# Mutations in a minibinder against a MobA-like protein

The target was a MobA-like NTP transferase domain-containing protein from Bacillales.

Target sequence: MTHTAIVLAAGRSSRMGTLKGLLPWQGTTLFEHQLQNLMESVFSDIVVVLGYKAEEFIPIAKKYPIKIIMNEQFHEGKCSSIISGVKTAVKSAETILITSVDQPLQSFTVNRLAESLAKSGGLIAVPSHQCKRGHPILFSAQLRSDLLSIKEERMGLRFVIQKHEKALLEVPVENDEIHLNLNKQADYINALKK

Starting binder: KELTLEEKKIEYYHLLMAVKHKIREYEDSEDEEDKKLLEKYRAARDFILGYDKSVWQGKDKEFEKNSKEGAKEDYVKLLQ

Predicted structure:
């Protein structure tokens, strides 16, 4: 079964005053943490979408056996980056994971998503902890056309999730790291205390 | 020249990706020889994952000692 992951690293990250993907995280950077966990997972097609200050990420990304693409339309929002990544995903992909550098993931979590989606025949898998959904989100490739049609003015990925809510799986996991969203310095500092 | 810890880790990620592609290539085959190859690729994946962790802990020589004889060499041959 072919699993594709799309790592979004194209945004400006302006709230932190620095590039979020280059922040220290667990002995490396957030960007490398994401790549390393995906390498250790069942995901065999990994697409990194760069944009803002891509030259800072390229030397890091080139170390890994991944696809690197440039989204020059990153100013338009995340939808353009997601579309670029989905267009680059291998055609044989049966699932598509969408993740960002500010939402650190664990290989165990994404393996559970892939396993659960394959067993259920559902269309979307999200991790949950204490009945609260988190990140990242795994889509069946059956939703490829929906993913390619997302628009910022129509709420992006949320529209796809709402459209297919009845075929969405909540996959229980044992940790709350799925709820991390490192949008500002306080979030990052608080996450380091754990 | 001996590889740094970081360089070793990158090399194992390249090997791990190659093994994942081989597992995907053979996982649905009903051919008995392909099933034997699939089991070797799965063992290679498990070895690579365990070896990378042991390198982080400074226990790579102990991990190799406790692995099946020739396992590392077999995995390298399978990936070439």
């Amino acid at each position: 079964m072919t699993h594709t992951a799309i790592v979004l690293a194209a945004g400006r990250s302006s709230r932190m005053g620095t590039l979020k993907g280059l922040l220290p995280w667990q002995g490396t950077t957030l960007f490398e943490h994401q790549l390393q966990n995906l390498m250790e997972s069942v995901f065999s097609d990994i697409v990194v979408v760069l944009g803002y200050k891509a030259e800072e990420f390229i030397p890091i990304a080139k170390k890994y056996p991944i696809k690197i693409i440039m989204n020059e339309q990153f100013h338009e929002g995340k939808c353009s980056s997601i579309i670029s990544g989905v267009k680059t995903a291998v055609k044989s992909a049966e699932t598509i994971l969408i993740t960002s550098v500010d939402q650190p993931l664990q290989s165990f979590t994404v393996n559970r998503l892939a396993e659960s989606l394959a067993k259920s025949g559902g269309l979307i898998a999200v991790p949950s902890h204490q009945c609260k959904r988190g990140h990242p989100i795994l889509f069946s490739a059956q939703l490829r056309s929906d993913l390619l049609s997302i628009k910022e003015e129509r709420m992006g990925l949320r529209f796809v999730i709402q459209k297919h809510e009845k075929a969405l799986l909540e996959v229980p996991v044992e940790n709350d790291e799925i709820h991390l969203n490192l949008n500002k310095q306080a979030d990052y500092i608080n996450a380091l205390k754990k | 020249k001996e590889l740094t810890l970081e360089e070793k880790k990158i090399e194992y990620y390249h090997l791990l990706m190659a093994v994942k592609h081989k597992i995907r290539e053979y996982e649905d085959s009903e051919d008995e020889e392909d099933k034997k190859l699939l089991e070797k690729y799965r063992a290679a994946r498990d070895f690579i994952l365990g070896y990378d962790k042991s390198v982080w802990q400074g226990k790579d020589k102990e991990f190799e000692k406790n692995s099946k004889e020739g396992a590392k060499e077999d995995y390298v041959k399978l990936l070439q």

All structures and effects described here are computed predictions, plausible but not verified by measurement.

## Variant 1: Asn17 and Val20

With the starting binder as the baseline, the first variant put asparagine in place of Met17 and valine in place of Lys20, both on helix 1. Met17 had rested against target Met39, Ser44, Ile46 and Pro65, while Lys20 had hydrogen-bonded to the target backbone at Leu38, Met39, Ser41 and Phe43.

Judged against the baseline, the predicted hold on the target was far looser. No reliable binding arrangement emerged. Valine's side chain cannot donate hydrogen bonds and asparagine suits a nonpolar patch poorly, so either could have been responsible.

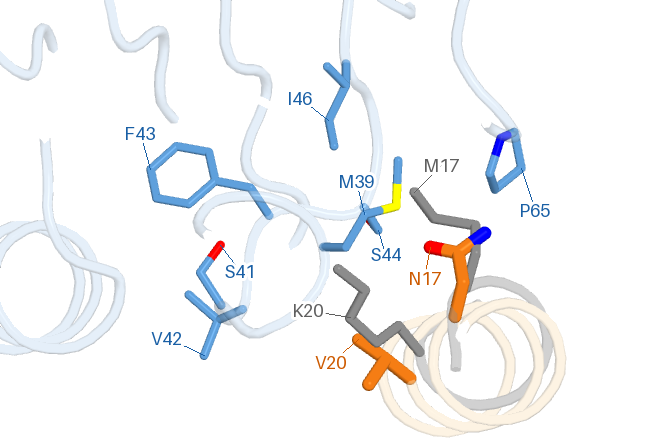
Asparagine in place of Met17 and valine in place of Lys20, overlaid on the baseline pose near target Met39, Phe43 and Ile46, with old side chains gray, new ones orange and target residues blue. Here and below, any dashes link polar atoms that lie close in one sampled model; only those that persist from model to model count as bonds in the text.

## Variant 2: Tyr10 and Asn49

Tyrosine went in place of Ile10 on helix 1, and asparagine in place of Leu49 on helix 2. Ile10 had touched target Lys63 and Tyr64, and Leu49 target Glu40.

The pair was predicted to make the binder much less sticky. The complex could not be modelled confidently; tyrosine may have been too bulky, or asparagine too polar.

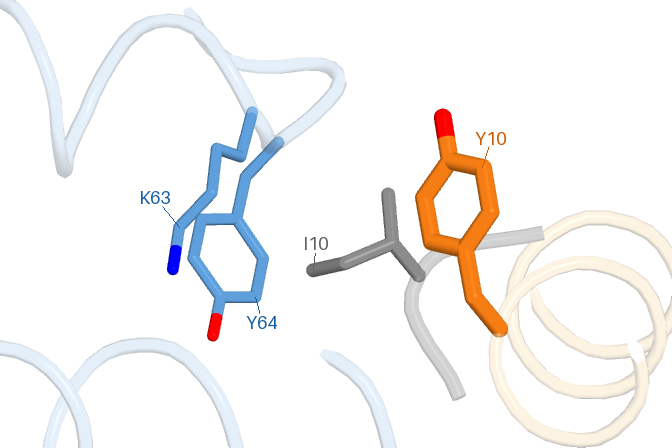
Tyrosine in place of Ile10, overlaid on the baseline pose beside target Lys63 and Tyr64.

## Variant 3: Leu10, Asn14 and Arg20

This variant had leucine in place of Ile10, asparagine in place of His14 and arginine in place of Lys20. His14, on helix 1, had hydrogen-bonded to the backbone of target Lys63 and leaned on nearby Pro65.

Relative to the baseline, computed binding was far worse, and the binder's placement was uncertain. Arginine keeps lysine's charge, but its broad, flat tip may not fit among backbone carbonyls that surround a compact ammonium group.

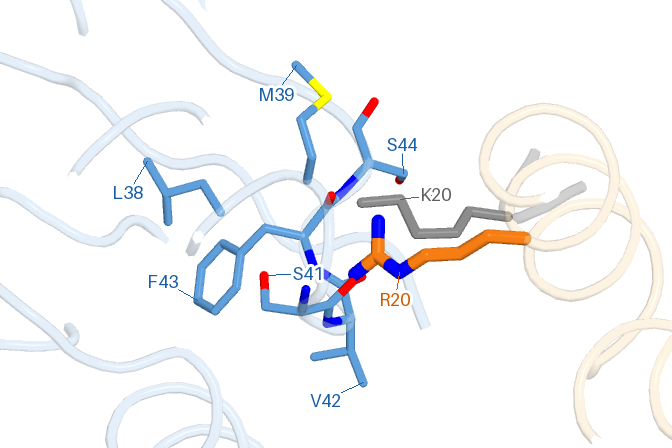
Arginine in place of Lys20, overlaid on the baseline pose near target Leu38, Met39, Ser41 and Phe43.

## Variant 4: Arg13 and Arg20

Arginine went in place of both Tyr13 and Lys20. From helix 1, Tyr13 had lain against target Gln36, Met39, Glu40 and Tyr64, also hydrogen-bonding to Glu40.

The modelled grip was much looser than the baseline's, with no dependable structure to inspect. Loss of the aromatic ring, a poor fit at position 20, or both could account for it.

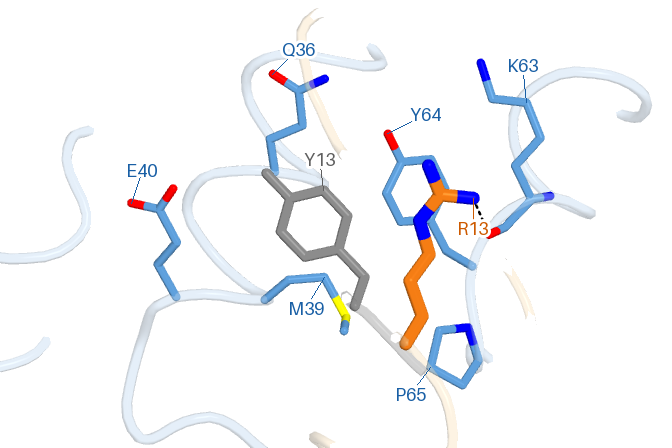
Arginine in place of Tyr13, with target Gln36, Met39, Glu40 and Tyr64.

## Variant 5: Phe13, Val14 and Asn17

Phenylalanine in place of Tyr13, valine in place of His14 and asparagine in place of Met17 altered the face that had covered target Met39, Glu40 and Pro65.

Predicted stickiness fell sharply, and no convincing complex formed. The mutations removed hydrogen-bonding groups at 13 and 14 and a hydrophobic side chain at 17, any of which might have mattered.

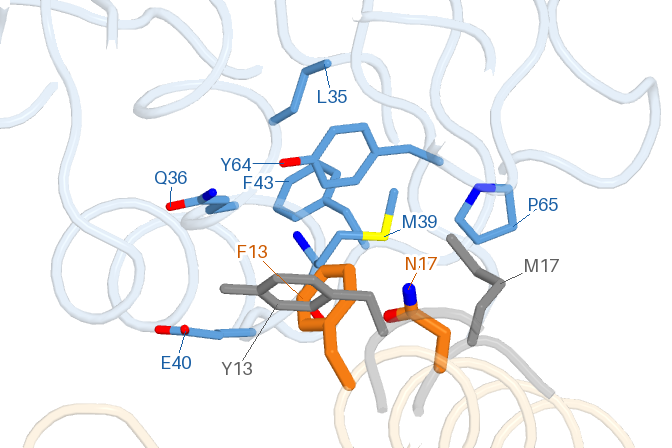
Asparagine in place of Met17 and phenylalanine in place of Tyr13, overlaid on the baseline pose near target Met39, Glu40 and Pro65.

## Variant 6: Val10 and His27

Valine went in place of Ile10, and histidine in place of Glu27, a helix 1 residue that had hydrogen-bonded to the backbone of target Met1.

The variant was predicted to bind worse than the baseline. His27 kept the backbone bond, but Val10 reached only target Lys63. Binder Tyr13 also stopped packing against target Glu40, and binder Arg24 let go of target Met1 and Thr2, suggesting a subtle shift of the helix.

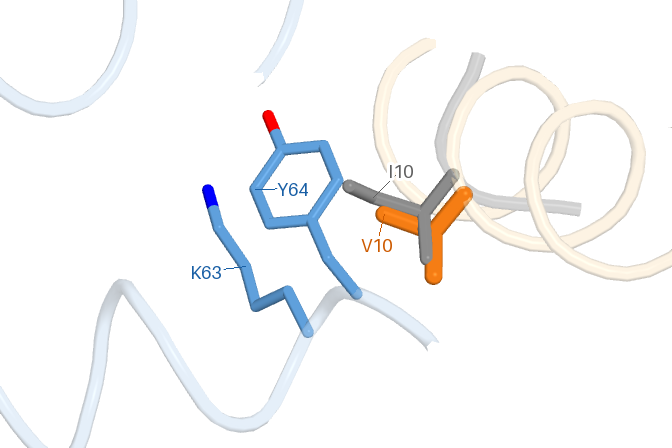
Valine in place of Ile10, with target Lys63 and Tyr64.

## Variant 7: Ile24 and Lys56

Isoleucine went in place of Arg24 on helix 1, and lysine in place of Trp56 on helix 2. Arg24 had touched target Met1 and Thr2, hydrogen-bonding to the latter; Trp56 had made no lasting contact.

The predicted hold was far firmer, and this variant became the baseline. Ile24 retained only the Met1 contact, while Lys56 formed a salt bridge with target Glu40, against which binder Asp52 now packed. The lysine plausibly offset repulsion between those acids, although neither mutation was tested alone.

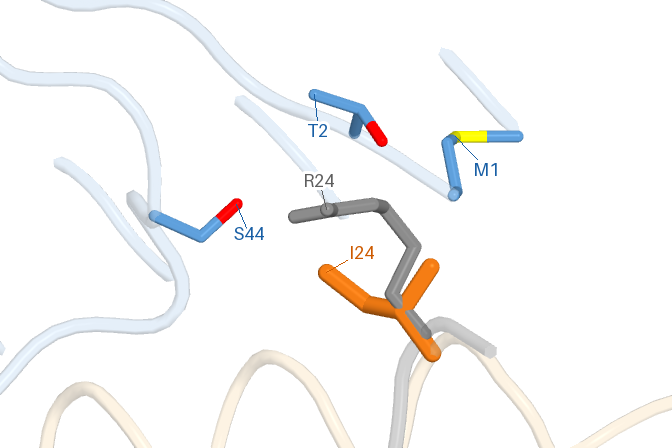
Isoleucine in place of Arg24, with target Met1, Thr2 and Ser44.

## Variant 8: Gln10, Tyr27 and Ser49

Next came glutamine in place of Ile10, tyrosine in place of Glu27 and serine in place of Leu49. Between them, the old residues had touched target Lys63, Tyr64, Met1 and Glu40.

These mutations left the binder far less sticky in the prediction, without a trustworthy position on the target. As in variant 2, aliphatic side chains at both 10 and 49 were lost, so weakened packing was a possible cause.

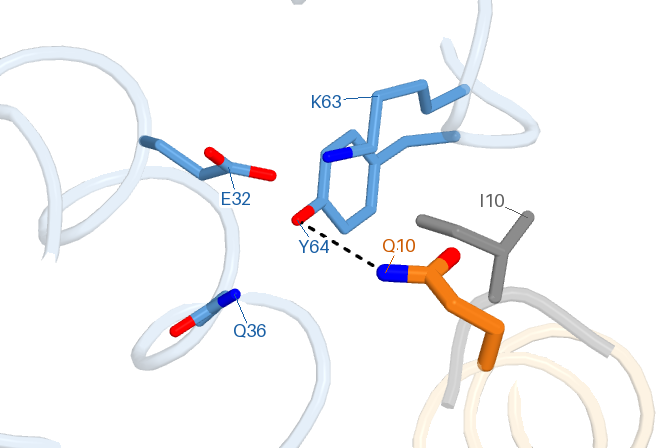
Glutamine in place of Ile10, with target Glu32, Gln36, Lys63 and Tyr64.

## Variant 9: Lys6, Leu10 and Leu52

This variant combined lysine in place of Glu6, leucine in place of Ile10 and leucine in place of Asp52. Glu6, on helix 1, had formed a salt bridge with target Lys63 but sat near the like-charged target Glu32. Asp52, on helix 2, had pressed against target Glu40.

Computed binding was better than the baseline's, and all three mutations were carried forward. Leu10 still touched target Lys63 and Tyr64, while Leu52 only grazed Glu40. Lys6 now faced a like charge in target Lys63, binder Lys20 lost its bond to target Leu38, and binder Ile24 eased off target Met1. Removing acids near target Glu32 and Glu40 may have outweighed these costs.

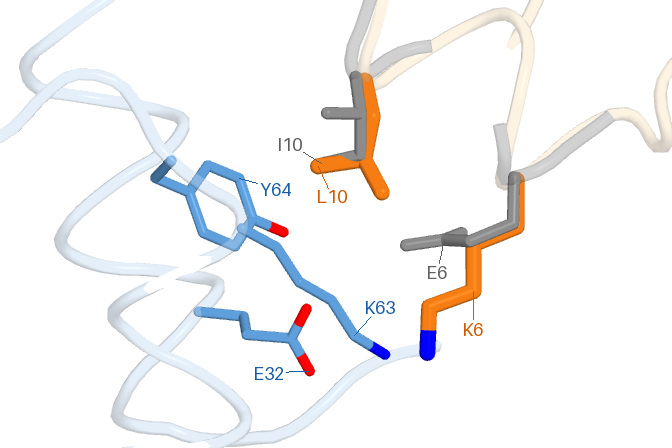
Leucine in place of Ile10 and lysine in place of Glu6, with target Glu32, Lys63 and Tyr64.

## Variant 10: Val24 and Gln66

Valine went in place of Ile24, which had merely brushed target Met1, Thr2 and Ser44, and glutamine in place of Asn66, a helix 3 residue without a persistent target contact.

The modelled hold was neither firmer nor looser, so the baseline stayed. Val24 settled against target Met1 and Gln66 remained unengaged. Conservative changes at such peripheral positions apparently mattered little.

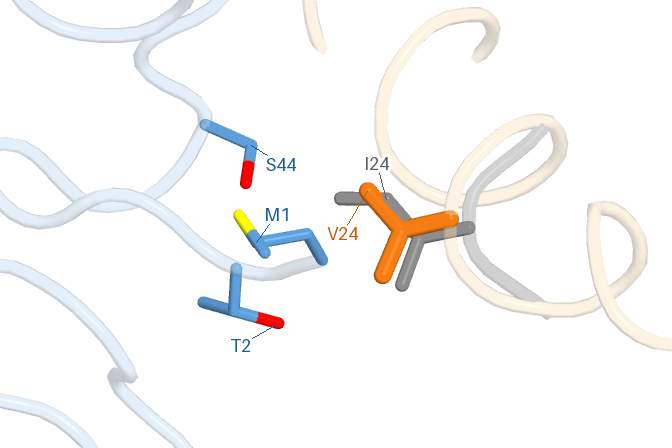
Valine in place of Ile24, with target Met1, Thr2 and Ser44.

## Variant 11: Trp21 and Arg27

Tryptophan went in place of His21, and arginine in place of Glu27. His21, on helix 1, had touched target Ser44 and hydrogen-bonded to its backbone.

The binder was predicted to be about as sticky as before, and neither mutation was kept. Both positions preserved their backbone bonds. Trp21 also spread over target Thr2, Asp45 and Val90, while Arg27 lay against target Met1 and formed a salt bridge with target Glu94. The contacts did not explain why this broader interface brought no gain.

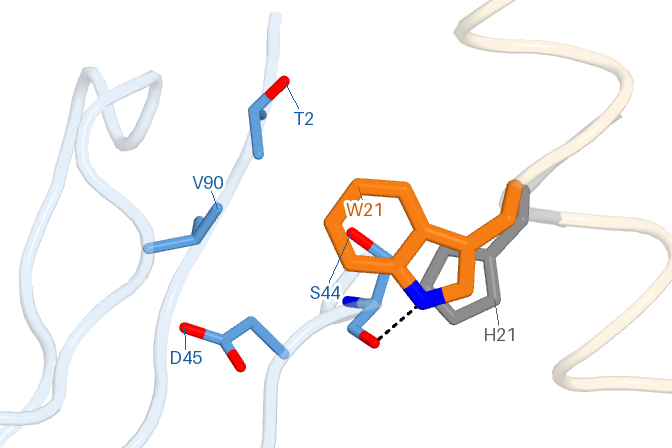
Tryptophan in place of His21, with target Thr2, Ser44, Asp45 and Val90.

## Variant 12: Glu10, Phe14 and Asn16

Helix 1 received glutamate in place of Leu10, phenylalanine in place of His14 and asparagine in place of Leu16. Leu10 and His14 had covered target Lys63 through Pro65; Leu16 had scarcely reached target Met39 and Glu40.

Against the baseline, predicted binding was worse. Glu10 formed a salt bridge with target Lys63 but left Tyr64, and Phe14 packed along that stretch without a backbone bond. Asn16 bonded to the backbone of target Met39, and binder Lys20 and Ile24 gained contacts, but binder Met17 lost target Ile46. The additions presumably failed to repay the lost packing and hydrogen bond.

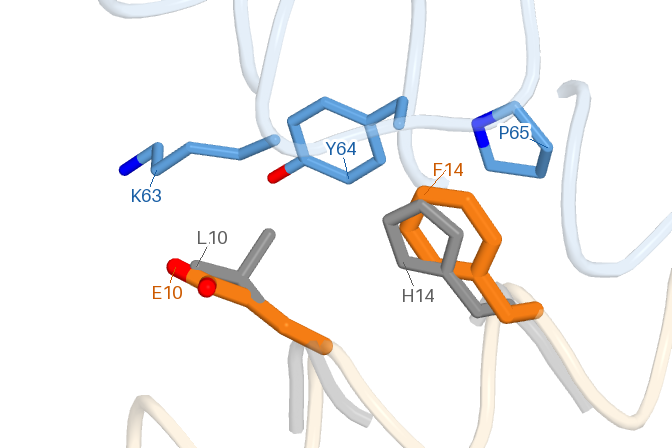
Phenylalanine in place of His14 and glutamate in place of Leu10, with target Lys63, Tyr64 and Pro65.

## Variant 13: Arg6, Trp14 and Phe20

Arginine went in place of Lys6, tryptophan in place of His14 and phenylalanine in place of Lys20. Lys6 and His14 had adjoined target Lys63, while Lys20 had bonded to the target backbone at Met39, Ser41 and Phe43.

The expected hold was far looser than the baseline's, and the binder could not be placed reliably. Phenylalanine cannot reproduce lysine's hydrogen bonds, though tryptophan's bulk may also have contributed.

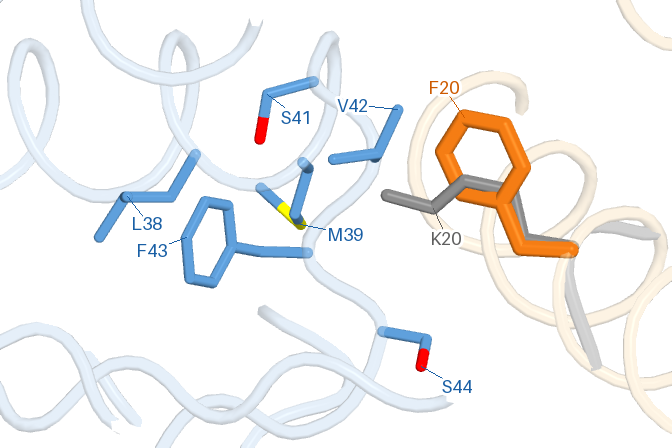
Phenylalanine in place of Lys20, overlaid on the baseline pose near target Met39, Ser41 and Phe43.

## Variant 14: Arg14 and Gln21

Arginine in place of His14 and glutamine in place of His21 changed the residues bonded to the backbones of target Lys63 and Ser44.

Modelled stickiness was essentially unchanged, and the baseline stood. Both bonds survived, Arg14 still touched target Pro65, and binder Lys20 took up packing against target Ser44. Hydrogen bonding therefore seemed more important here than the histidine rings themselves.

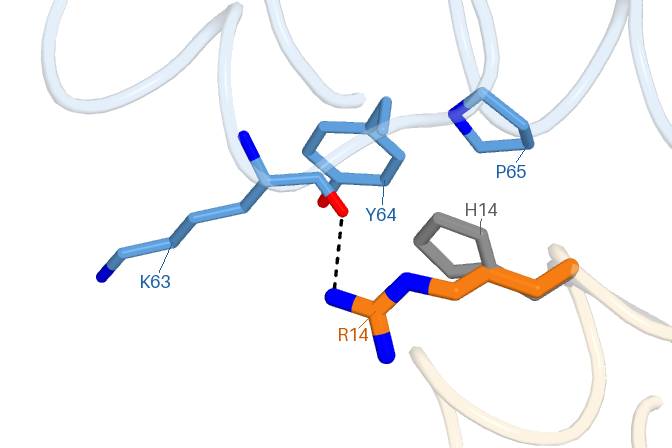
Arginine in place of His14, with target Lys63, Tyr64 and Pro65.

## Variant 15: Leu17, Ser21 and Tyr56

This variant had leucine in place of Met17, serine in place of His21 and tyrosine in place of Lys56. These positions had engaged the target's Met39 patch, Ser44 and Glu40, respectively.

Predicted binding was far worse than the baseline's, leaving no credible arrangement. Branched leucine may have fitted poorly, serine may have been too short, and tyrosine could not supply a salt bridge.

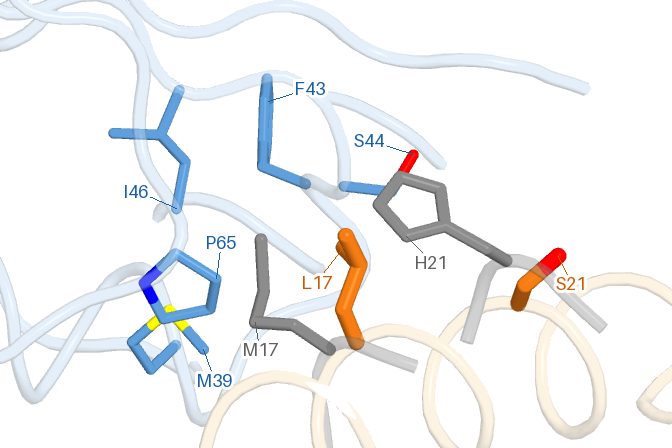
Leucine in place of Met17 and serine in place of His21, overlaid on the baseline pose near target Met39, Ser44 and Ile46.

## Variant 16: Ile10 and Asp27

Isoleucine went in place of Leu10, beside target Lys63 and Tyr64, and aspartate in place of Glu27, the partner of target Met1.

The computed hold was about as firm as the baseline's, and the mutations were not adopted. Ile10 matched leucine's contacts, the shorter Asp27 lost the backbone bond, and binder Lys20 gained contact with target Ser44. The bond to Met1 thus appeared dispensable.

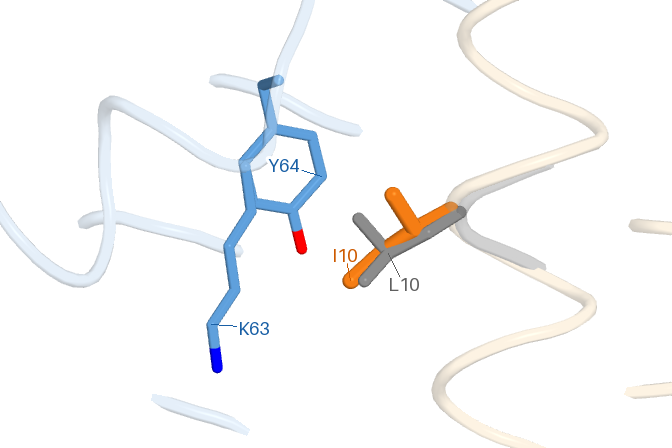
Isoleucine in place of Leu10, with target Lys63 and Tyr64.

## The resulting design

Variant 9 was the best overall and was predicted to bind far better than the start. It carried Ile24 and Lys56 from variant 7, together with Lys6, Leu10 and Leu52.

Final binder: KELTLKEKKLEYYHLLMAVKHKIIEYEDSEDEEDKKLLEKYRAARDFILGYLKSVKQGKDKEFEKNSKEGAKEDYVKLLQ

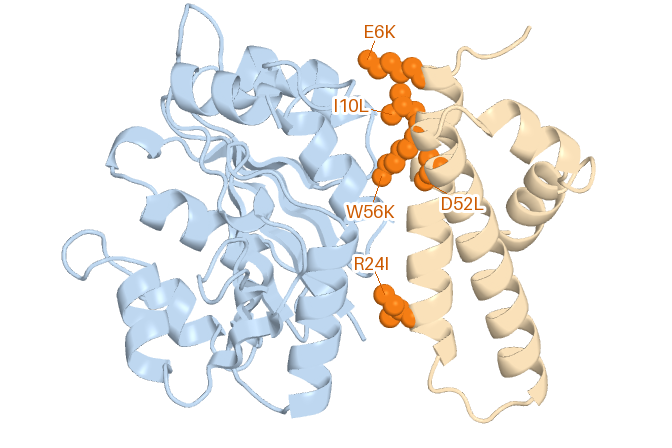
The whole final complex, with the target pale blue, the binder pale orange and side chains that differ from the start as orange spheres.

## What the target wants from a binder

The predictions favored a helix 1 face built on Tyr13 against target Gln36, Met39 and Glu40, Met17 against target Met39, Ile46 and Pro65, and Lys20 bonded to the target backbone around Ser41. Every variant altering one of these fared far worse, though always with other mutations present.

Around this core, the favored binder residues were leucine or isoleucine at 10, leucine at 49, and side chains able to hydrogen-bond to the target backbone at 14 (histidine or arginine) and 21 (histidine, glutamine or tryptophan). Positions 24 and 27 were more permissive. Near target Glu40, the preferred combination was lysine at 56 with an uncharged residue at 52.

The predictions argued against replacing Lys20, even with arginine, against small, polar or bulky residues at 10, against polar ones at 17 and 49, and, more tentatively, against acids beside target Glu32 and Glu40.